Design review of a minibinder against Salmonella agona isopentenyl-diphosphate Delta-isomerase

The target was isopentenyl-diphosphate Delta-isomerase from Salmonella agona, an enzyme that interconverts the five-carbon building blocks of isoprenoids.

Target sequence: MTEEHVVLLDEQDKPSGTLEKYAAHTLNTPLHLAFSCWLFNEDGQLLVTRRSLSKKAWPGVWTNSVCGHPQQGETTEEAIIRRCRFELGVEITDLTPVYPHFSYRATDPNGIVENEVCPVFAARATSVLQVNSEEVMDYQWSEFKSVWKSLLATPWAFSPWMVMQASDEQARERLLDYCQR

Starting binder, 94 residues: MSKFKKKLKKLSFEELEEIVDEVMEEAKKKLEESLKKLDDPDEKLIKKGFQNYLAQMFIAKLLEKGIVEKDDYDFVEVEEALEELIEEIKEKRQ

Predicted complex (target, then binder):
Amino acid sequence: MTEEHVVLLDEQDKPSGTLEKYAAHTLNTPLHLAFSCWLFNEDGQLLVTRRSLSKKAWPGVWTNSVCGHPQQGETTEEAIIRRCRFELGVEITDLTPVYPHFSYRATDPNGIVENEVCPVFAARATSVLQVNSEEVMDYQWSEFKSVWKSLLATPWAFSPWMVMQASDEQARERLLDYCQR
Amino acid sequence: MSKFKKKLKKLSFEELEEIVDEVMEEAKKKLEESLKKLDDPDEKLIKKGFQNYLAQMFIAKLLEKGIVEKDDYDFVEVEEALEELIEEIKEKRQ
């Protein structure tokens, strides 16, 4: 079985190879494919999670529900479902793009770089969470509008990608519409 | 004992306490400035994020003062050490 990896991307955002997950994340992380997903419950509340202290990049940081890396041959939808199950023990439905062209580069407190083409989705949680403590060390269901205000007021309290995603007006409007359904 | 902990032990408790106090004061000012920008943020969630921010400021201060170097620590150790120091300071001030 192939070890966990990232799918590398060329200048046209086309797959150009793979690299083992640990080897990929350095001071010079190459551009690779990712996803970001904002999970809502039936009451329209957003799941905000705290990354486990064992995570290589941004350990212990509060962020949107689930992020991850599609594996070679895996669709982004398949990867989102797989990571929701792996990290949160949760089933999802109604997977919807909210920021399909999001891309970013950022450096964490240990100097680890993320450099990702990172389409953003929303999804509805349809089962009770069973959190994997190796991935997620804390979580909270919160009102979306209150989280959005907090992201604006105290961006230093959250992951940079969550802040960047919520700062896009169109993405924010799509997330708000999604949570109100 | 890790390199990080060995280097911290070269400082007196009073020196560490001073660094922690500086970090706490700077972080609290940042928090207060941020909260003035909005009248109804999620204060519970912000408080949870503040703890991580403190650890980031602590390691930044240690690096700035030349007490540690980038290869001396893992961020998890930094968070644990800061929590222990804060608790120790509280106990001695009781």

The site on the target included a largely helical stretch from Ser146 to Phe158, strand residues such as Val48, Trp62, Asp138 and Gln140, and loops bearing Leu53, Pro59, Pro109 and Asn110. Nothing here was measured; all structures and outcomes were computed. Each variant was made from, and compared with, the baseline, meaning the best design up to that point.

Changing binder leucine 31 to serine made predicted binding about the same. Leucine, in the second helix, lay against target Trp156, and serine kept that contact, suggesting that a large hydrophobic side chain was dispensable here. The starting design remained the baseline.

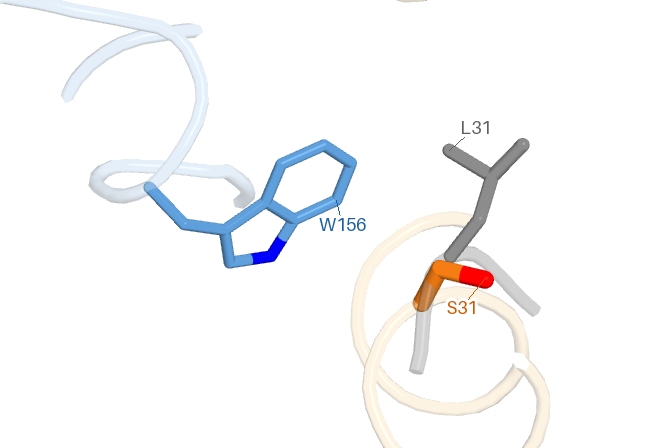
Leucine 31 to serine beside target Trp156, with the old side chain gray, the new one orange and the target blue. Throughout, dashed lines are the polar contacts of just the one model drawn; only those that persist from model to model count as bonds in the text.

If leucine 45 were changed to aspartate, the prediction indicated, binding would be severely compromised. This third-helix leucine sat among target Val48, Trp62, Val147 and Phe158, whereas the variant could not be placed reliably on the target. Burying a carboxylate among nonpolar groups probably cost too much in lost hydration. The edit was dropped.

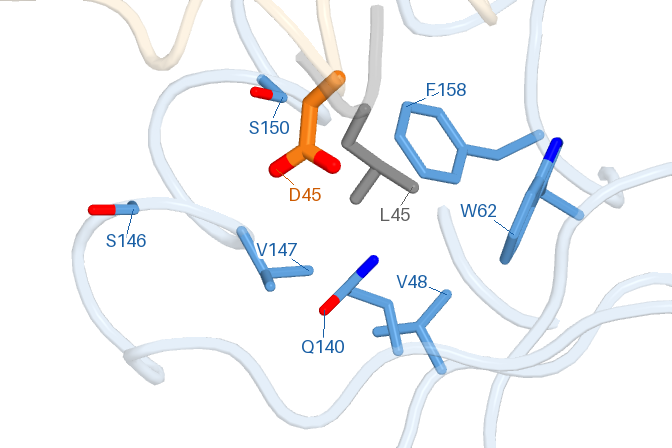
Leucine 45 to aspartate, with target Val48, Trp62, Val147 and Phe158.

With phenylalanine 75 changed to leucine, the binder was predicted to grip the target about as well as before. The fourth-helix ring had rested on target Pro109, while leucine met target Pro59 instead. One nonpolar contact apparently substituted for another, and the baseline stood.

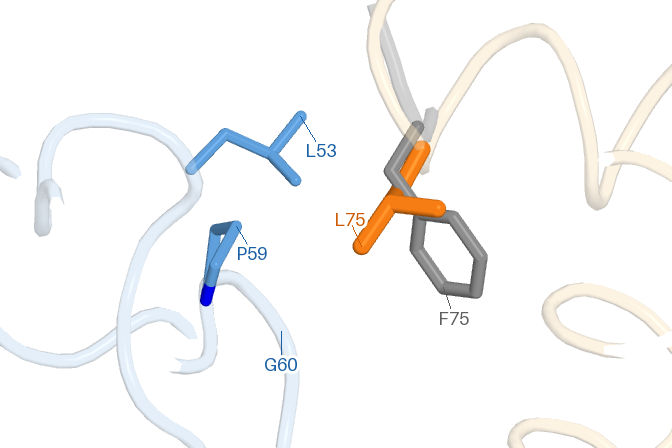
Phenylalanine 75 to leucine near target Leu53, Pro59 and Gly60, with the old binder laid onto the new pose.

Next came aspartate 74 to histidine, which tended to leave modelled binding alone. This loop position exchanged a faint contact with target Asn110 for an equally faint one with target Leu53, and binder Asn52 reached target Val61. Its negative charge seemed to contribute little, and the edit was not kept.

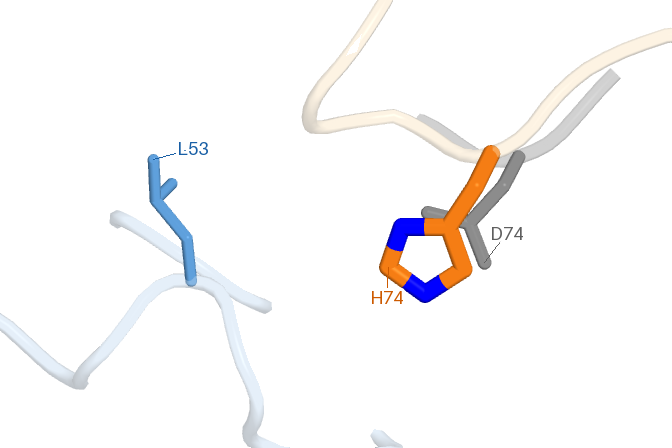
Aspartate 74 to histidine beside target Leu53.

Combining leucine 31 to valine, leucine 45 to alanine and phenylalanine 50 to methionine made predicted binding much weaker. No dependable complex emerged, and the variant was discarded. Binder Leu31 and Phe50 had both touched target Trp156, while Leu45 occupied the nonpolar patch around target Trp62. Alanine may have left that patch underfilled, although the edits could not be separated.

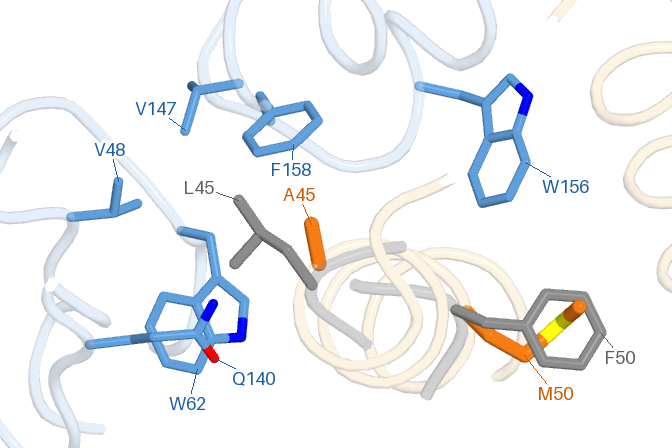
Leucine 45 to alanine and phenylalanine 50 to methionine, laid onto the earlier pose near target Trp62, Trp156 and Phe158.

If serine 34 to phenylalanine, lysine 44 to methionine and phenylalanine 75 to methionine were made together, binding would be expected to suffer. In the baseline, binder Ser34 hydrogen-bonded to target Trp156 and the Ala153 backbone, Lys44 grazed target Gln140, and Phe75 met target Pro109. The variant's placement was uncertain, and it was set aside. A bulky ring in the serine's place was one possible cause.

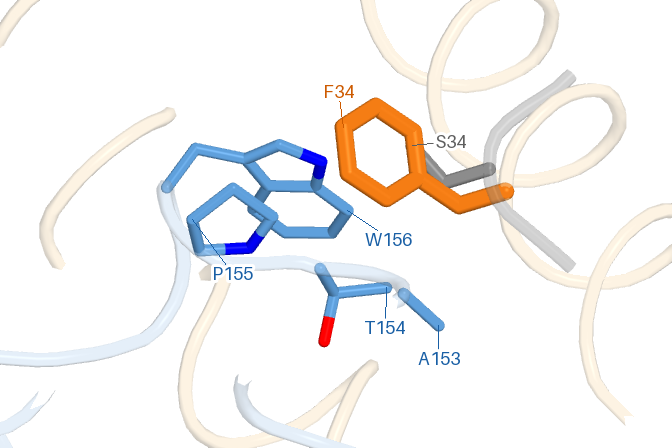
Serine 34 to phenylalanine, laid onto the earlier pose beside target Ala153 through Trp156.

With tyrosine 73 changed to tryptophan, the modelled grip was about the same. This loop tyrosine only brushed target Pro109 and Asn110, whereas tryptophan settled against the proline. Aromatic rings often pair well with proline, but the closer contact brought no evident benefit, so tyrosine stayed.

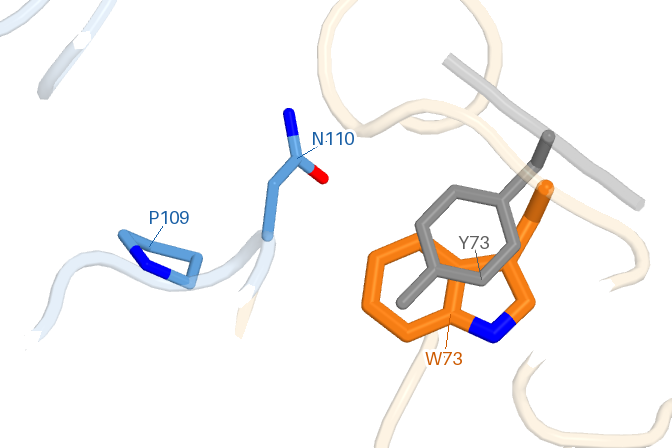
Tyrosine 73 to tryptophan, with target Pro109 and Asn110.

Another variant joined glycine 49 to isoleucine, lysine 70 to tyrosine and phenylalanine 75 to tyrosine, which greatly worsened predicted binding. It yielded no trustworthy bound arrangement and was dropped. Binder Gly49 had sat just within reach of target Trp62, Trp156 and Ala157, Lys70 had no persistent partner, and Phe75 lay on target Pro109. Crowding at position 49 was plausible, though not isolated by this variant.

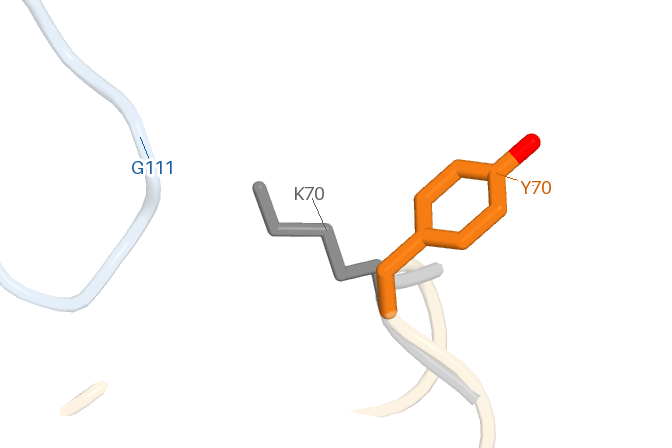
Lysine 70 to tyrosine, laid onto the earlier pose near target Gly111.

Together, serine 34 to leucine, leucine 38 to glutamate and lysine 44 to threonine made computed binding weaker. The complex was poorly defined, and the baseline held. Leucine could not supply the serine's side-chain hydrogen bonds, and glutamate put a charge where binder Leu38 had leaned on target Lys149, Leu152 and Ala153. Either could have hurt, as could the edit at the lightly engaged position 44.

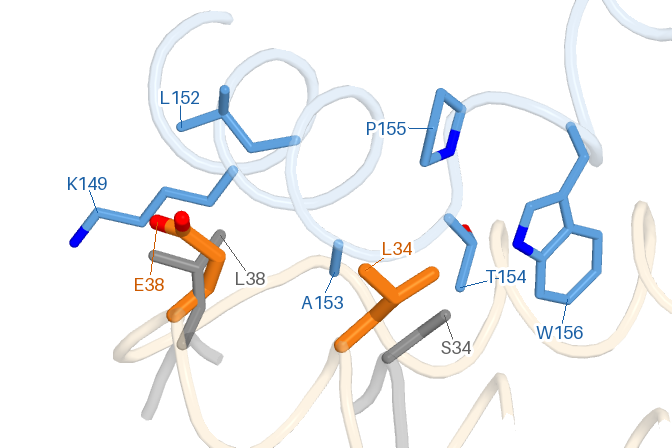
Serine 34 to leucine and leucine 38 to glutamate, with target Lys149, Leu152, Ala153 and Trp156.

If glycine 49 alone were changed to phenylalanine, predicted binding would be badly compromised. The variant found no convincing position on the target and was rejected. Having no side chain, glycine probably let the third helix approach target Trp62, Trp156 and Ala157 closely, leaving no room for a ring. Its sparse contacts had understated its apparent importance.

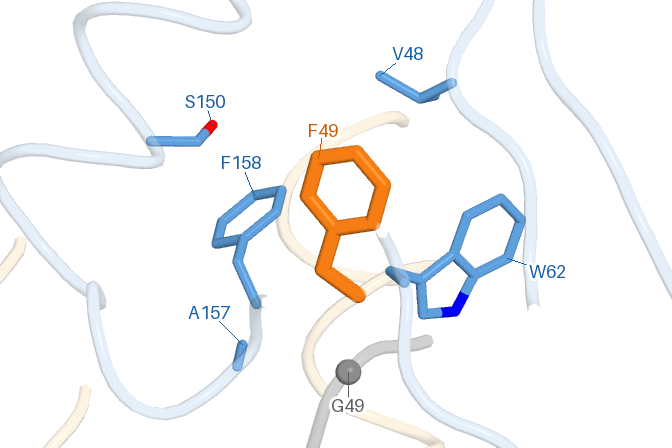
Glycine 49 to phenylalanine among target Val48, Trp62, Ala157 and Phe158.

With serine 34 changed to valine, the binder was predicted to hold the target about equally well. Hydrogen bonds to target Ala153 and Trp156 gave way to packing against Ala153 and Thr154. The backbone of binder Asp40 gained a hydrogen bond to target Ser146, while binder Leu31 and Ile46 lost target Trp156 and Thr154, respectively. The serine's bonds thus seemed replaceable by compact packing, but valine was not adopted.

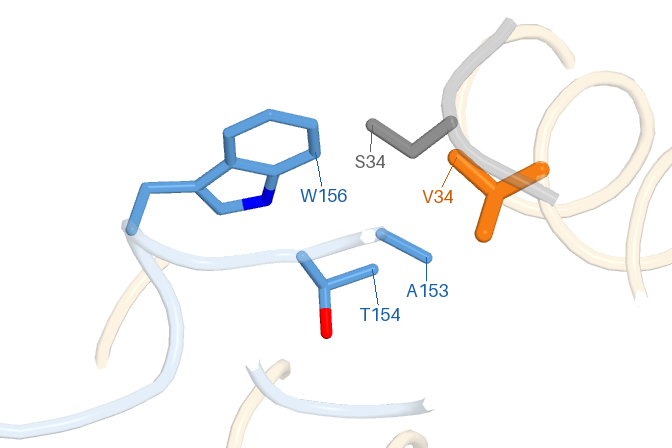
Serine 34 to valine, with target Ala153, Thr154 and Trp156.

Then came aspartate 42 to proline, which greatly improved predicted binding. In the loop before the third helix, aspartate had touched target Ser146 and made a backbone hydrogen bond to Ser150; proline simply nestled against Ser150. Binder Lys37, Leu38 and Lys44 gained contacts with target Ala153, Ser150 and Trp62, respectively. Meanwhile, binder Ile46 lost target Ser150 and Thr154, and binder Lys48 lost its hydrogen bond to target Gln140. Proline restricts the backbone and may have held the loop in a better-fitting shape. This variant became the baseline.

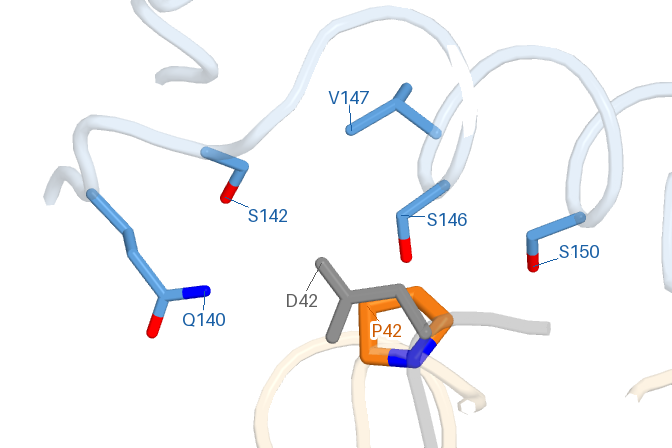
Aspartate 42 to proline near target Ser146, Val147 and Ser150.

Adding leucine 38 to isoleucine, aspartate 74 to tyrosine and phenylalanine 75 to leucine made predicted binding far weaker. Isoleucine kept target Ser150 and Ala153 but lost Lys149, and position 74 still only skimmed target Asn110. Binder Leu75 retained target Pro109 without the baseline's backbone hydrogen bond to Asn110. Binder Val76 lost target Pro59, although binder Tyr73 gained hydrogen bonds to target Pro109 and Asn110. These mixed changes did not readily explain so large a decline. None of the edits was kept.

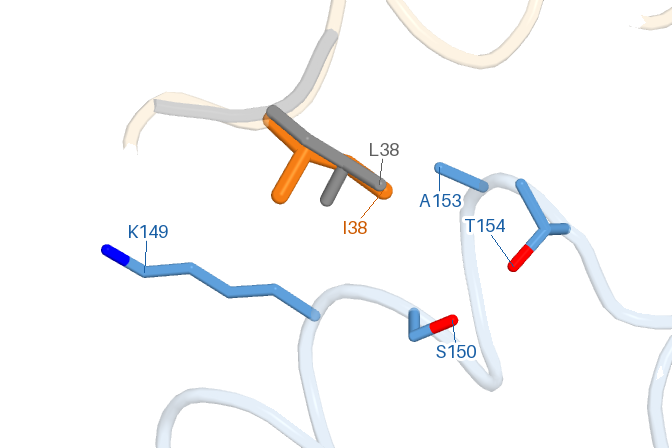
Leucine 38 to isoleucine, with target Lys149, Ser150, Ala153 and Thr154.

If lysine 30 were changed to valine, the calculation indicated, binding would improve. Both side chains met target Trp156 from the second helix, so the contacts alone did not explain the gain. A short nonpolar group may have suited the indole ring better than a flexible, charged one. Valine joined Pro42 in the baseline.

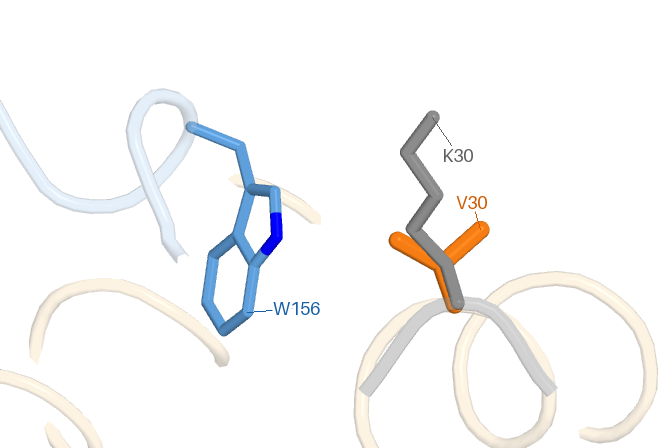
Lysine 30 to valine beside target Trp156.

With aspartate 39 to glutamine, lysine 44 to aspartate and leucine 45 to tryptophan, the binder's predicted grip was much worse. Position 39 had no lasting contact either way. Binder Lys44 had touched target Trp62 and Gln140 and formed a salt bridge with Asp138; aspartate instead put like charges together. Tryptophan reached additional target residues, Ser142, Val147 and Ser150, but binder Leu38 and Pro42 lost target Ser150, and binder Asp40 lost its hydrogen bond to target Ser146. Repulsion and crowding may both have contributed, and the variant was dropped.

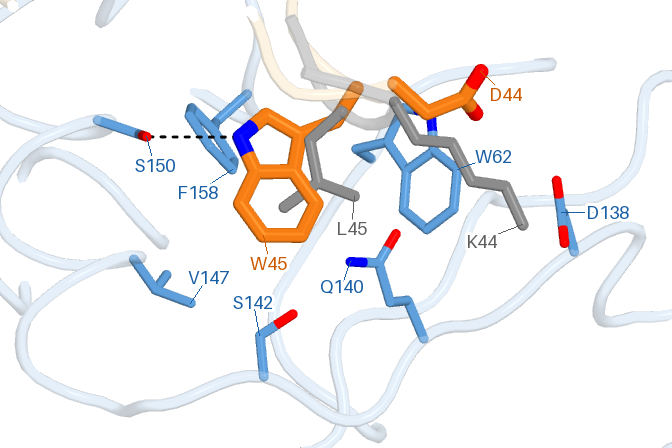
Leucine 45 to tryptophan and lysine 44 to aspartate, with target Trp62, Asp138, Gln140 and Ser150.

The next edit, aspartate 74 to asparagine, tended to leave computed binding unchanged. Either residue made only glancing contact with target Asn110, while binder Lys48 gained contact with target Arg50. As with histidine, removing the charge appeared to matter little, and aspartate was retained.

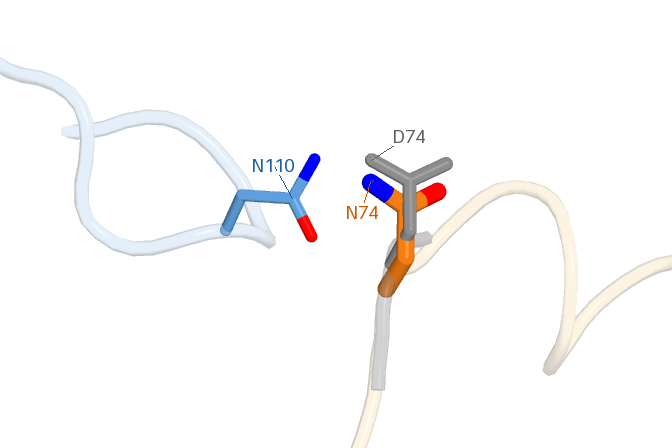
Aspartate 74 to asparagine beside target Asn110.

Lysine 28 to leucine, tyrosine 53 to phenylalanine and isoleucine 59 to leucine together made predicted binding stronger. Position 28 still had no stable target partner, phenylalanine kept the contact with target Trp156 without the hydroxyl, and binder Leu59 just reached target Pro109. Binder Tyr73 also gained a hydrogen bond to that proline's backbone. A less polar ring or altered packing within the binder might have helped, but no single edit could be credited. All three entered the baseline.

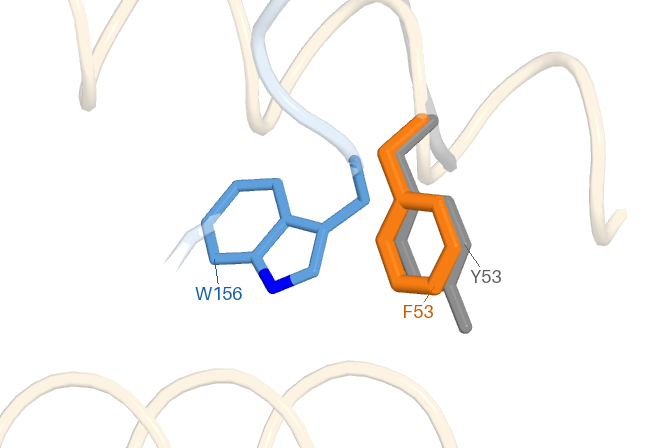
Tyrosine 53 to phenylalanine beside target Trp156.

If tyrosine 73 were changed to serine, binding would be expected to weaken. Serine lost the hydrogen bond to the backbone of target Pro109 and only grazed Asn110. Binder Phe75 lost its backbone bond to target Asn110, and binder Val76 lost target Pro59, which binder Asn52 and Phe75 now contacted. Since tryptophan had been tolerated on an earlier baseline, serine's short reach may have mattered more than any particular bond. Tyrosine was kept.

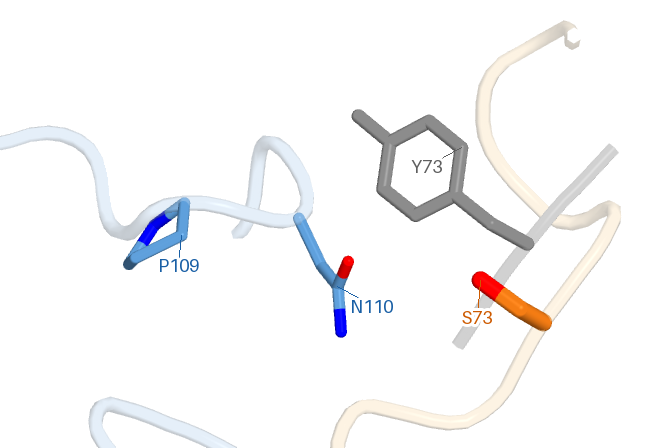
Tyrosine 73 to serine, with target Pro109 and Asn110.

The best design overall carried lysine 28 to leucine, lysine 30 to valine, aspartate 42 to proline, tyrosine 53 to phenylalanine and isoleucine 59 to leucine. It was predicted to bind far better than the start, with a confidently modelled interface.

Final sequence: MSKFKKKLKKLSFEELEEIVDEVMEEALKVLEESLKKLDDPPEKLIKKGFQNFLAQMFLAKLLEKGIVEKDDYDFVEVEEALEELIEEIKEKRQ

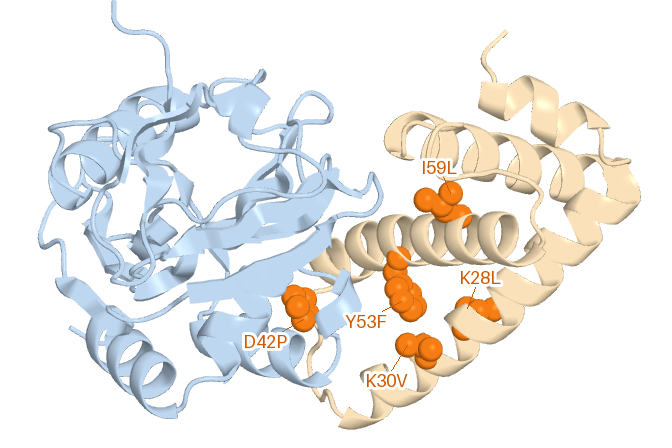
The final complex, with the target pale blue, the binder pale orange and side chains that differ from the start as orange spheres.

The predictions favored a largely nonpolar surround for target Trp156, supplied by binder Val30, Leu31, Phe50 and Phe53, although position 31 tolerated serine. They favored a compact serine or valine at binder position 34, leucine at 38 against target Lys149 to Ala153, and proline at 42 against target Ser150. In the third helix, the preferred arrangement was leucine at 45 among target Val48, Trp62 and Phe158, glycine at 49, and lysine at 44 facing target Asp138. Near target Pro109, it was an aromatic residue at binder position 73 and a hydrophobic one at 75, while 74 accepted histidine or asparagine.

The clearest things to avoid were a negative charge at binder position 45, bulk at 49 and shortening 73 to serine. Large residues at 34, replacements at 38, an acid at 44, and alanine or tryptophan at 45 were also disfavored in the predictions, but were tested only alongside other edits.